Engineer: The target is a predicted transport protein from Streptomyces: MRLRHRSRSSESAEHLKELYADLDELLLSHRDVLKEPQLHYVAYRRIMNVATVRVQPRNRLLVVNLRLDPETVELREGFSRDMRGLGALGIRHGVEVRIGSREDLEQAADLIQRSVEAA

The starting minibinder is: SKEEYEELVEEIRELIAEAKATGDDDVKLEIDNKLDELLDVIMEAEEEDKEEWERVFLELYKEYAGEEFKEIAQN

Predicted structure:
Amino acid sequence: MRLRHRSRSSESAEHLKELYADLDELLLSHRDVLKEPQLHYVAYRRIMNVATVRVQPRNRLLVVNLRLDPETVELREGFSRDMRGLGALGIRHGVEVRIGSREDLEQAADLIQRSVEAA
Amino acid sequence: SKEEYEELVEEIRELIAEAKATGDDDVKLEIDNKLDELLDVIMEAEEEDKEEWERVFLELYKEYAGEEFKEIAQN
């Protein structure tokens, strides 16, 4: 049997499930952070949203919006970018972070902590 | 611009229809990328348009990735 499109779709979903479980655990490890699933993303909040999570399944990415001032973050092409507020994505002024690997998640951990602490 | 927005939305709808008809993973990857581009266009939109354009983005995203999102994020 050739490993083609069918294998790749199944592997992509499994990869993202594992990565999401790690991200969810990291976010919920912070004090007073609550998870609020929405129709198209998951919100994590204290008084206000500190993170919202969606997926890009074919790029094999979790896409996370964090409530951070982009001017205070060293933005890195391919990993993080300045993201003007989009009310429908739950955070109006922030930084978008792309997480496709455990290494990316580890690099995002400090940014996540900053967003939580500012809330 | 409004012209950029309208062209991009139409292109994304066509790509979604093609992905449903063929199951082509390269088409699906292009949808991922075009949805990112749509967000860039929406961020530069006039304030009076942003709410509607964001709603359209969410509907396209749901149509394209809603089942995978639920599978990934709900268990």
């Amino acid at each position: 049997m050739r490993l083609r499109h069918r294998s790749r779709s199944s592997e992509s979903a499994e990869h993202l499930k594992e990565l999401y479980a790690d991200l969810d655990e990291l976010l919920l490890s912070h004090r007073d952070v609550l998870k609020e699933p929405q129709l198209h993303y998951v919100a994590y909040r204290r008084i206000m949203n500190v993170a919202t999570v969606r997926v890009q399944p074919r790029n094999r990415l979790l896409v996370v919006n964090l409530r951070l001032d982009p001017e205070t973050v060293e933005l890195r092409e391919g990993f993080s970018r300045d993201m003007r507020g989009l009310g429908a994505l739950g955070i109006r002024h922030g930084v978008e972070v792309r997480i496709g690997s455990r290494e990316d998640l580890e690099q995002a951990a400090d940014l996540i902590q900053r967003s939580v602490e500012a809330a | 611009s409004k012209e950029e927005y309208e062209e991009l939305v139409e292109e994304i709808r066509e790509l979604i229809a093609e992905a449903k008809a063929t199951g082509d993973d390269d088409v699906k990857l292009e949808i991922d990328n075009k949805l990112d581009e749509l967000l860039d266009v929406i961020m530069e939109a006039e304030e009076e348009d942003k709410e509607e354009w964001e709603r359209v983005f969410l509907e396209l995203y749901k149509e394209y990735a809603g089942e995978e999102f639920k599978e990934i994020a709900q268990n």

Analyst: Every structure and binding effect here is a computational prediction, not a measurement.

Engineer: The first step is Met43→Lys + Leu58→Phe. The binder's Met43, in helix 2, rests on target Met83 and Leu86; its Leu58, in helix 3, meets target His40 and Ala88. Should we consider this a downgrade?

Analyst: No, a predicted upgrade, and it becomes the parent sequence for further substitutions. Lys43 hydrogen-bonds to the backbone of target Asp82, and the larger Phe58 also reaches target Leu89. Either could explain the gain.

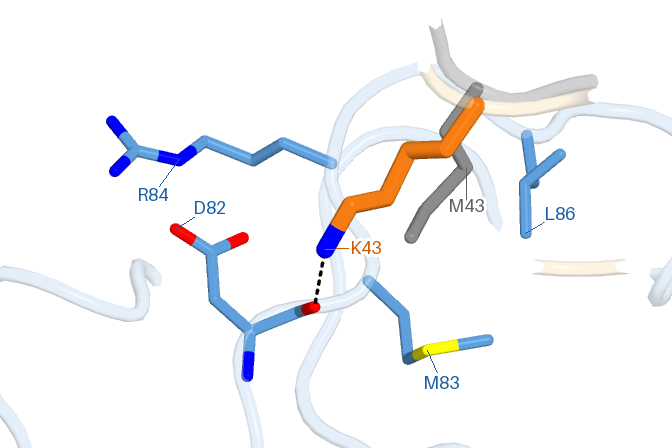
Met43→Lys, old side chain gray and new orange, with target Asp82, Met83, Arg84 and Leu86 in blue. Only one of the repeated predictions is pictured each time, with dashes for its possible hydrogen bonds; some don't hold up in repeat predictions, and the text doesn't count them.

Engineer: Binder Asp32, in helix 2, touches target Gln56 and hydrogen-bonds to the backbone of Arg58 and Asn59. Is Asp32→Glu an upgrade or a downgrade?

Analyst: A large predicted upgrade, and it is kept. Glu32 retains those bonds, adds another to target Asn59 and lies against Pro57 and Arg58. Its extra methylene probably lets it fit this loop more closely.

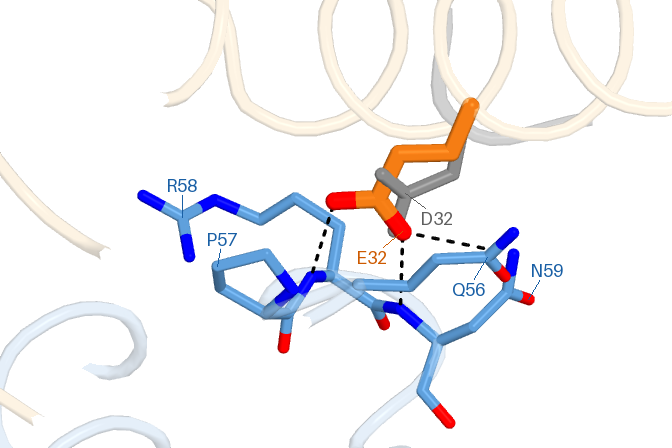
Asp32→Glu beside target Gln56 through Asn59.

Engineer: Binder Phe69, in helix 3, sits against target Leu39 through Val42 and Val55. Would Phe69→Gln make a stronger or weaker candidate?

Analyst: Far weaker, by prediction, so the parent sequence stays. No reliable bound arrangement emerges. Losing the ring may leave too little hydrophobic contact here.

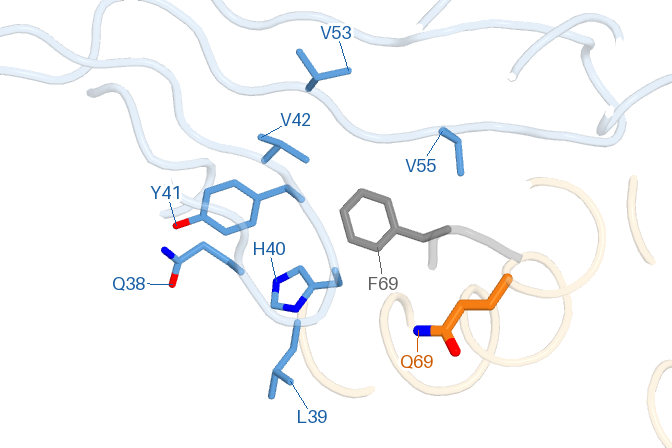
Phe69→Gln laid onto the earlier pose, near target His40, Val42 and Val55.

Engineer: Binder Tyr5, in helix 1, has no lasting target contact. Is Tyr5→Phe a downgrade?

Analyst: No, essentially a lateral move in the predictions, and it is not kept. Phe5 also stays off the interface.

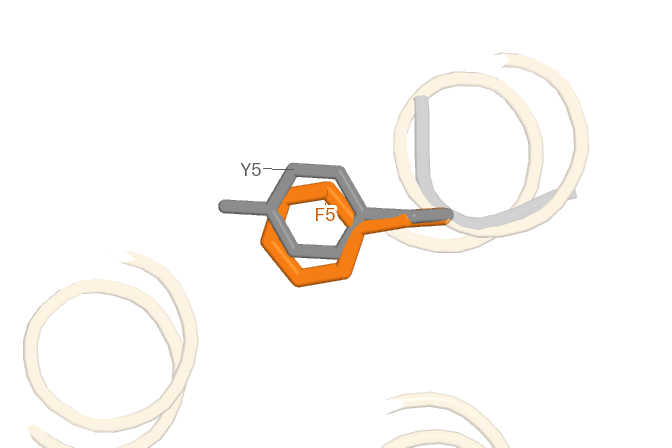
Tyr5→Phe, with no target residue close enough to draw.

Engineer: Next is Phe69→Gln + Ala73→Leu. The binder's ring covers the patch around target Val42 and Val55, while its Ala73 touches target Tyr20. Upgrade or downgrade?

Analyst: A predicted upgrade, and both enter the parent sequence. Gln69 hydrogen-bonds to the backbone of target His40 and Val55, while Leu73 covers target Tyr20, Val42, Val53 and Val55. Since Gln69 alone fares badly, leucine probably restores the hydrophobic contact that lets glutamine's bonds pay off.

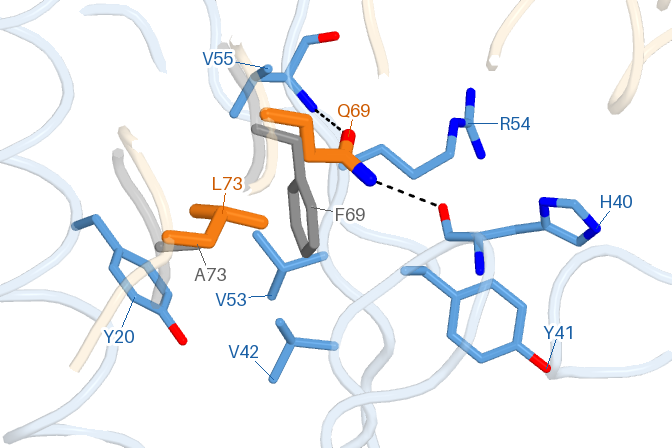
Phe69→Gln + Ala73→Leu with target Tyr20, His40, Val42, Val53 and Val55.

Engineer: Binder Glu32 lies along target Gln56 through Asn59. Would reverting it, Glu32→Asp, be stronger or weaker?

Analyst: Weaker, the predictions suggest, so Glu32 stays. Aspartate keeps the backbone bonds but loses target Pro57 and the extra Asn59 bond, which suggests that reach matters.

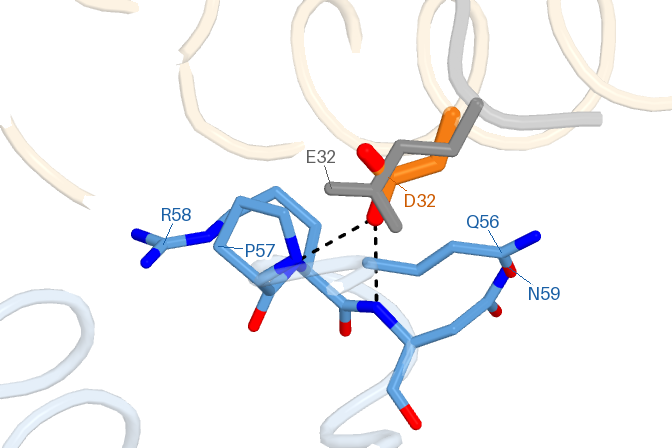
Glu32→Asp beside target Gln56 through Asn59.

Engineer: Binder Lys62, in helix 3, only grazes target Leu39. Should Lys62→Ala count as a downgrade?

Analyst: No, it is computed as about level and is not adopted. Ala62 just brushes target His40, so neither side chain seems to contribute much.

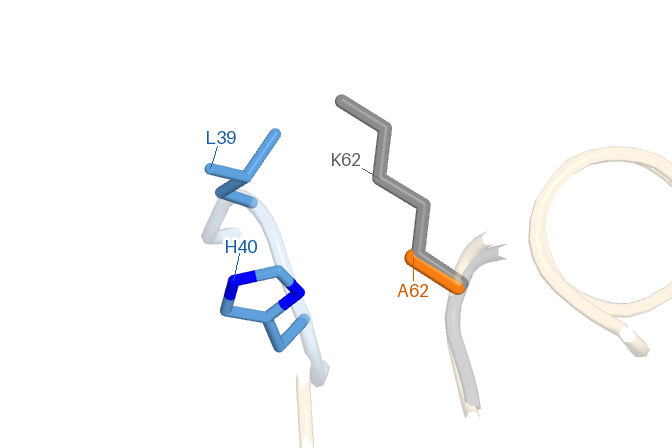
Lys62→Ala near target Leu39 and His40.

Engineer: Binder Leu29 and Glu32 both contact target Arg58 and Asn59. Is Leu29→Glu + Glu32→Asp an upgrade or a downgrade?

Analyst: A large predicted downgrade, and it is dropped. Glu29 leaves that loop for a salt bridge with target Arg8, and Asp32 holds less of it. This is worse than Asp32 alone, plausibly because both positions loosen their grip together.

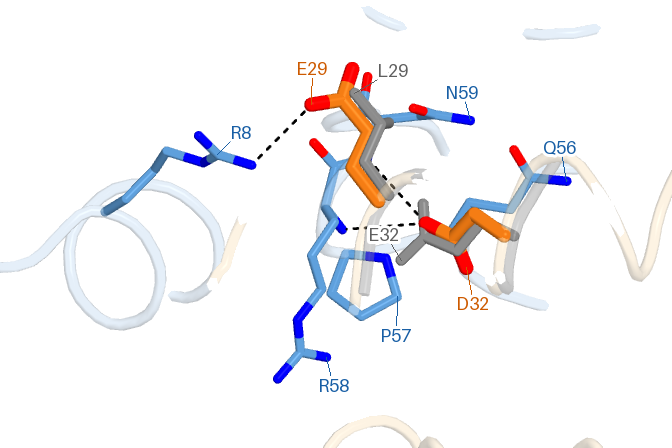
Leu29→Glu + Glu32→Asp with target Arg8 and Gln56 through Asn59.

Engineer: Would Glu32→Asp + Phe57→Lys be stronger or weaker? Binder Glu32 holds that same loop, and Phe57, in helix 3, skims target Arg54 and Leu89.

Analyst: Far weaker in the predictions, so neither stays. Lys57 puts a positive charge near target Arg54, and binder Glu54 loses target Ala88. Repulsion likely adds to the cost of Asp32.

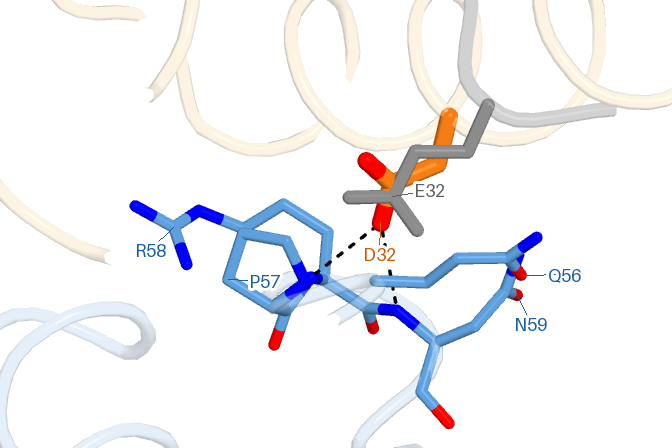
Glu32→Asp with target Gln56 through Asn59.

Engineer: Binder Phe58 contacts target His40, Ala88 and Leu89, while the binder's terminal Asn75 hardly reaches target Tyr20 and Lys35. Is Phe58→Tyr + Asn75→Ser an upgrade or a downgrade?

Analyst: A predicted downgrade, so it is set aside. Tyr58 trades target His40 and Ala88 for Tyr41, and Ser75 meets target Lys17. The added hydroxyl may displace the ring, though neither substitution is tested alone.

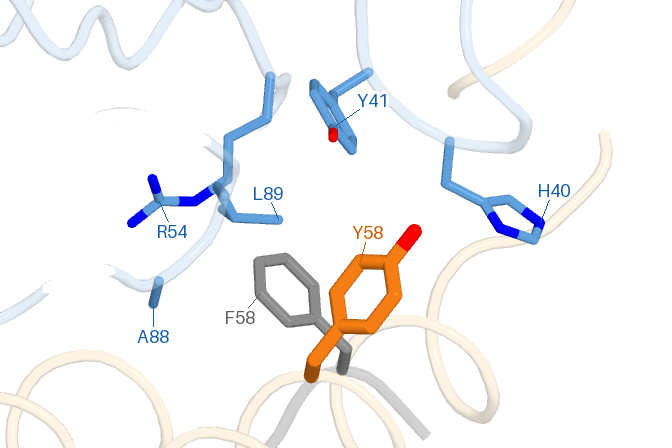
Phe58→Tyr among target His40, Tyr41, Ala88 and Leu89.

Engineer: Glu32→Asp + Lys43→Ala changes the binder's contact with the target's Arg58 loop, plus the lysine touching target Asp82 and Leu86. Is it a downgrade?

Analyst: Yes, a large predicted one, and the parent sequence stands. Ala43 still touches target Leu86 but loses the Asp82 backbone bond, which may explain the drop beyond Asp32 alone.

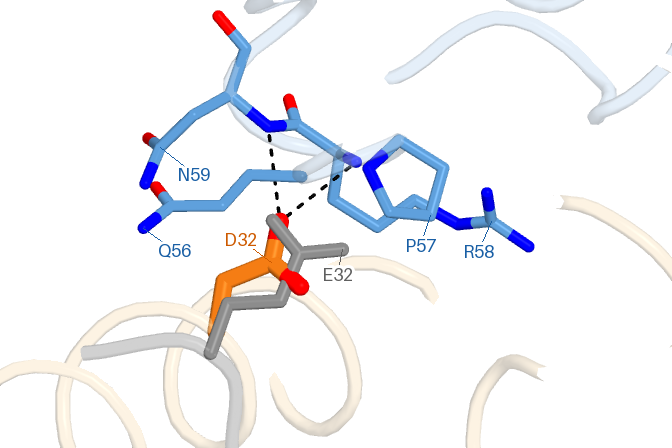
Glu32→Asp against target Gln56 through Asn59.

Engineer: In helix 3, binder Tyr64 grazes target Arg58, while binder Glu68 forms a salt bridge with it and touches target Pro57. Would Tyr64→Phe + Glu68→Asp be stronger or weaker?

Analyst: Weaker, as modelled, and it is not kept. Asp68 preserves both contacts, and Phe64 makes no stable one. Other contacts shift both ways, leaving no clear explanation.

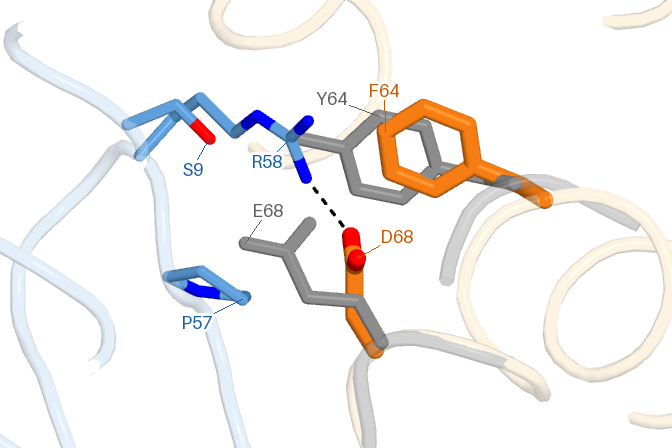
Tyr64→Phe + Glu68→Asp near target Ser9, Pro57 and Arg58.

Engineer: Binder Leu29, in helix 2, leans on target Arg58 and Asn59. Should Leu29→Gln be considered a downgrade?

Analyst: No, a predicted lateral move, so leucine remains. Gln29 stays against target Arg58 and hydrogen-bonds to Asn59, while binder Glu32 loses a bond to that residue. The exchange may simply cancel out.

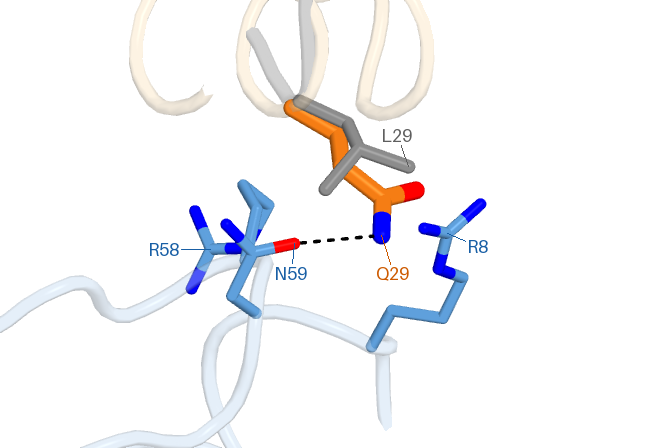
Leu29→Gln with target Arg8, Arg58 and Asn59.

Engineer: Binder Asp40, in helix 2, forms a salt bridge with target Arg81, and binder Tyr64 brushes target Arg58. Is Asp40→Gly + Tyr64→Asn an upgrade or a downgrade?

Analyst: Neither; it is predicted to move sideways and is not adopted. Neither new residue holds the target, and binder Lys43 now touches target Asp82 without its hydrogen bond. The bridge appears dispensable, and that bond may not be the lysine's whole contribution.

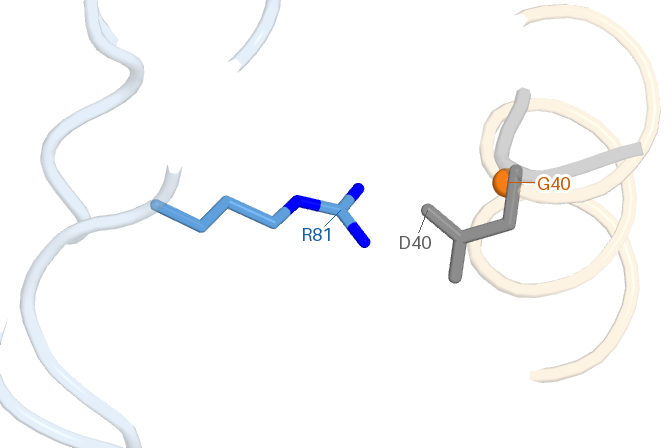
Asp40→Gly beside target Arg81.

Engineer: In helix 3, binder Glu54 touches target Leu86 and bonds to the backbone of Gly87 and Ala88, while binder Glu71 pairs with target Lys17. Would Glu54→Thr + Glu71→Tyr be stronger or weaker?

Analyst: Far weaker, by prediction, so both glutamates stay. The variant has no dependable placement on the target. Threonine may be too short for the loop, and tyrosine cannot form the salt bridge, but their effects are not separated.

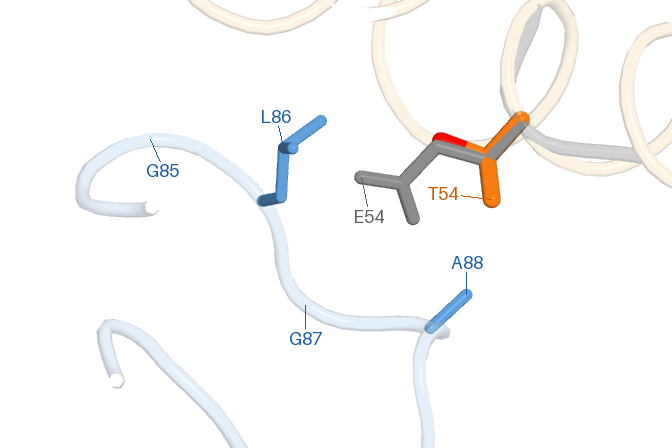
Glu54→Thr laid onto the earlier pose, beside target Gly85 through Ala88.

Engineer: Binder Gln69 bonds to the backbone of target His40 and Val55, and binder Leu73 covers target Tyr20 and the nearby valines. Is Gln69→Tyr + Leu73→Trp a downgrade?

Analyst: Yes, a large predicted downgrade, and it is discarded. Trp73 touches more of the target, but Tyr69 lacks the backbone bonds, and binder Glu71 loses its salt bridge. Two bulky rings may crowd this patch.

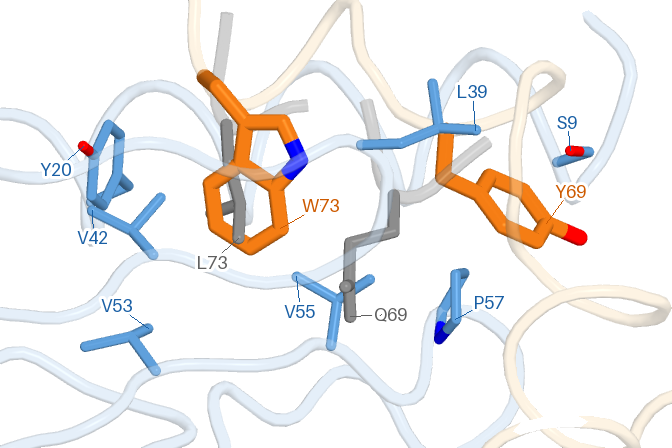
Gln69→Tyr + Leu73→Trp with target Tyr20, Val42, Val53, Val55 and Pro57.

Engineer: Which design comes out best?

Analyst: The one carrying Asp32→Glu + Met43→Lys + Leu58→Phe + Phe69→Gln + Ala73→Leu, predicted to be far better than the start, with a confidently modelled interface: SKEEYEELVEEIRELIAEAKATGDDDVKLEIENKLDELLDVIKEAEEEDKEEWERVFFELYKEYAGEEQKEILQN

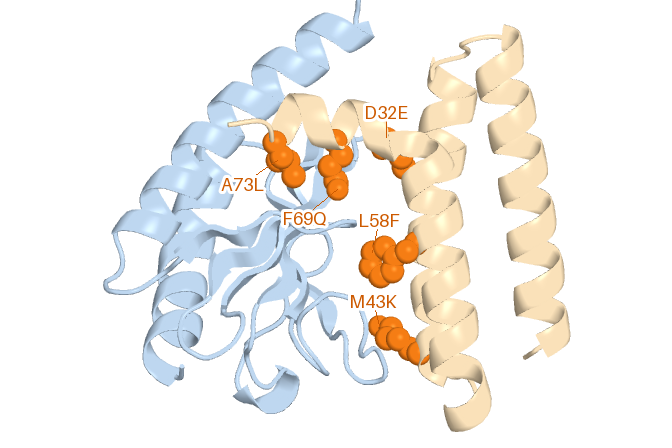
The final complex, target pale blue and binder pale orange, with side chains that differ from the start as orange spheres.

Engineer: What does this target want from a binder?

Analyst: The predictions most clearly favor glutamate at binder position 32, long enough to fit target Gln56 through Asn59, supported by leucine or glutamine at binder position 29. Along target Asp82 through Leu89, they favor the binder's long Lys43, hydrogen-bonding Glu54 and nonpolar Phe58, although that evidence comes from paired substitutions.

Further along helix 3, they favor binder Gln69 for bonding to the target backbone, provided Leu73 covers the neighbouring hydrophobic patch. Binder Glu68 and Glu71 supply negative charges for target Arg58 and Lys17. Binder positions 5, 40 and 62 look tolerant.

The predictions argue against shortening binder Glu32, placing glutamate at 29 or lysine at 57, using Gln69 without hydrophobic support, and putting large aromatics at 69 and 73 together.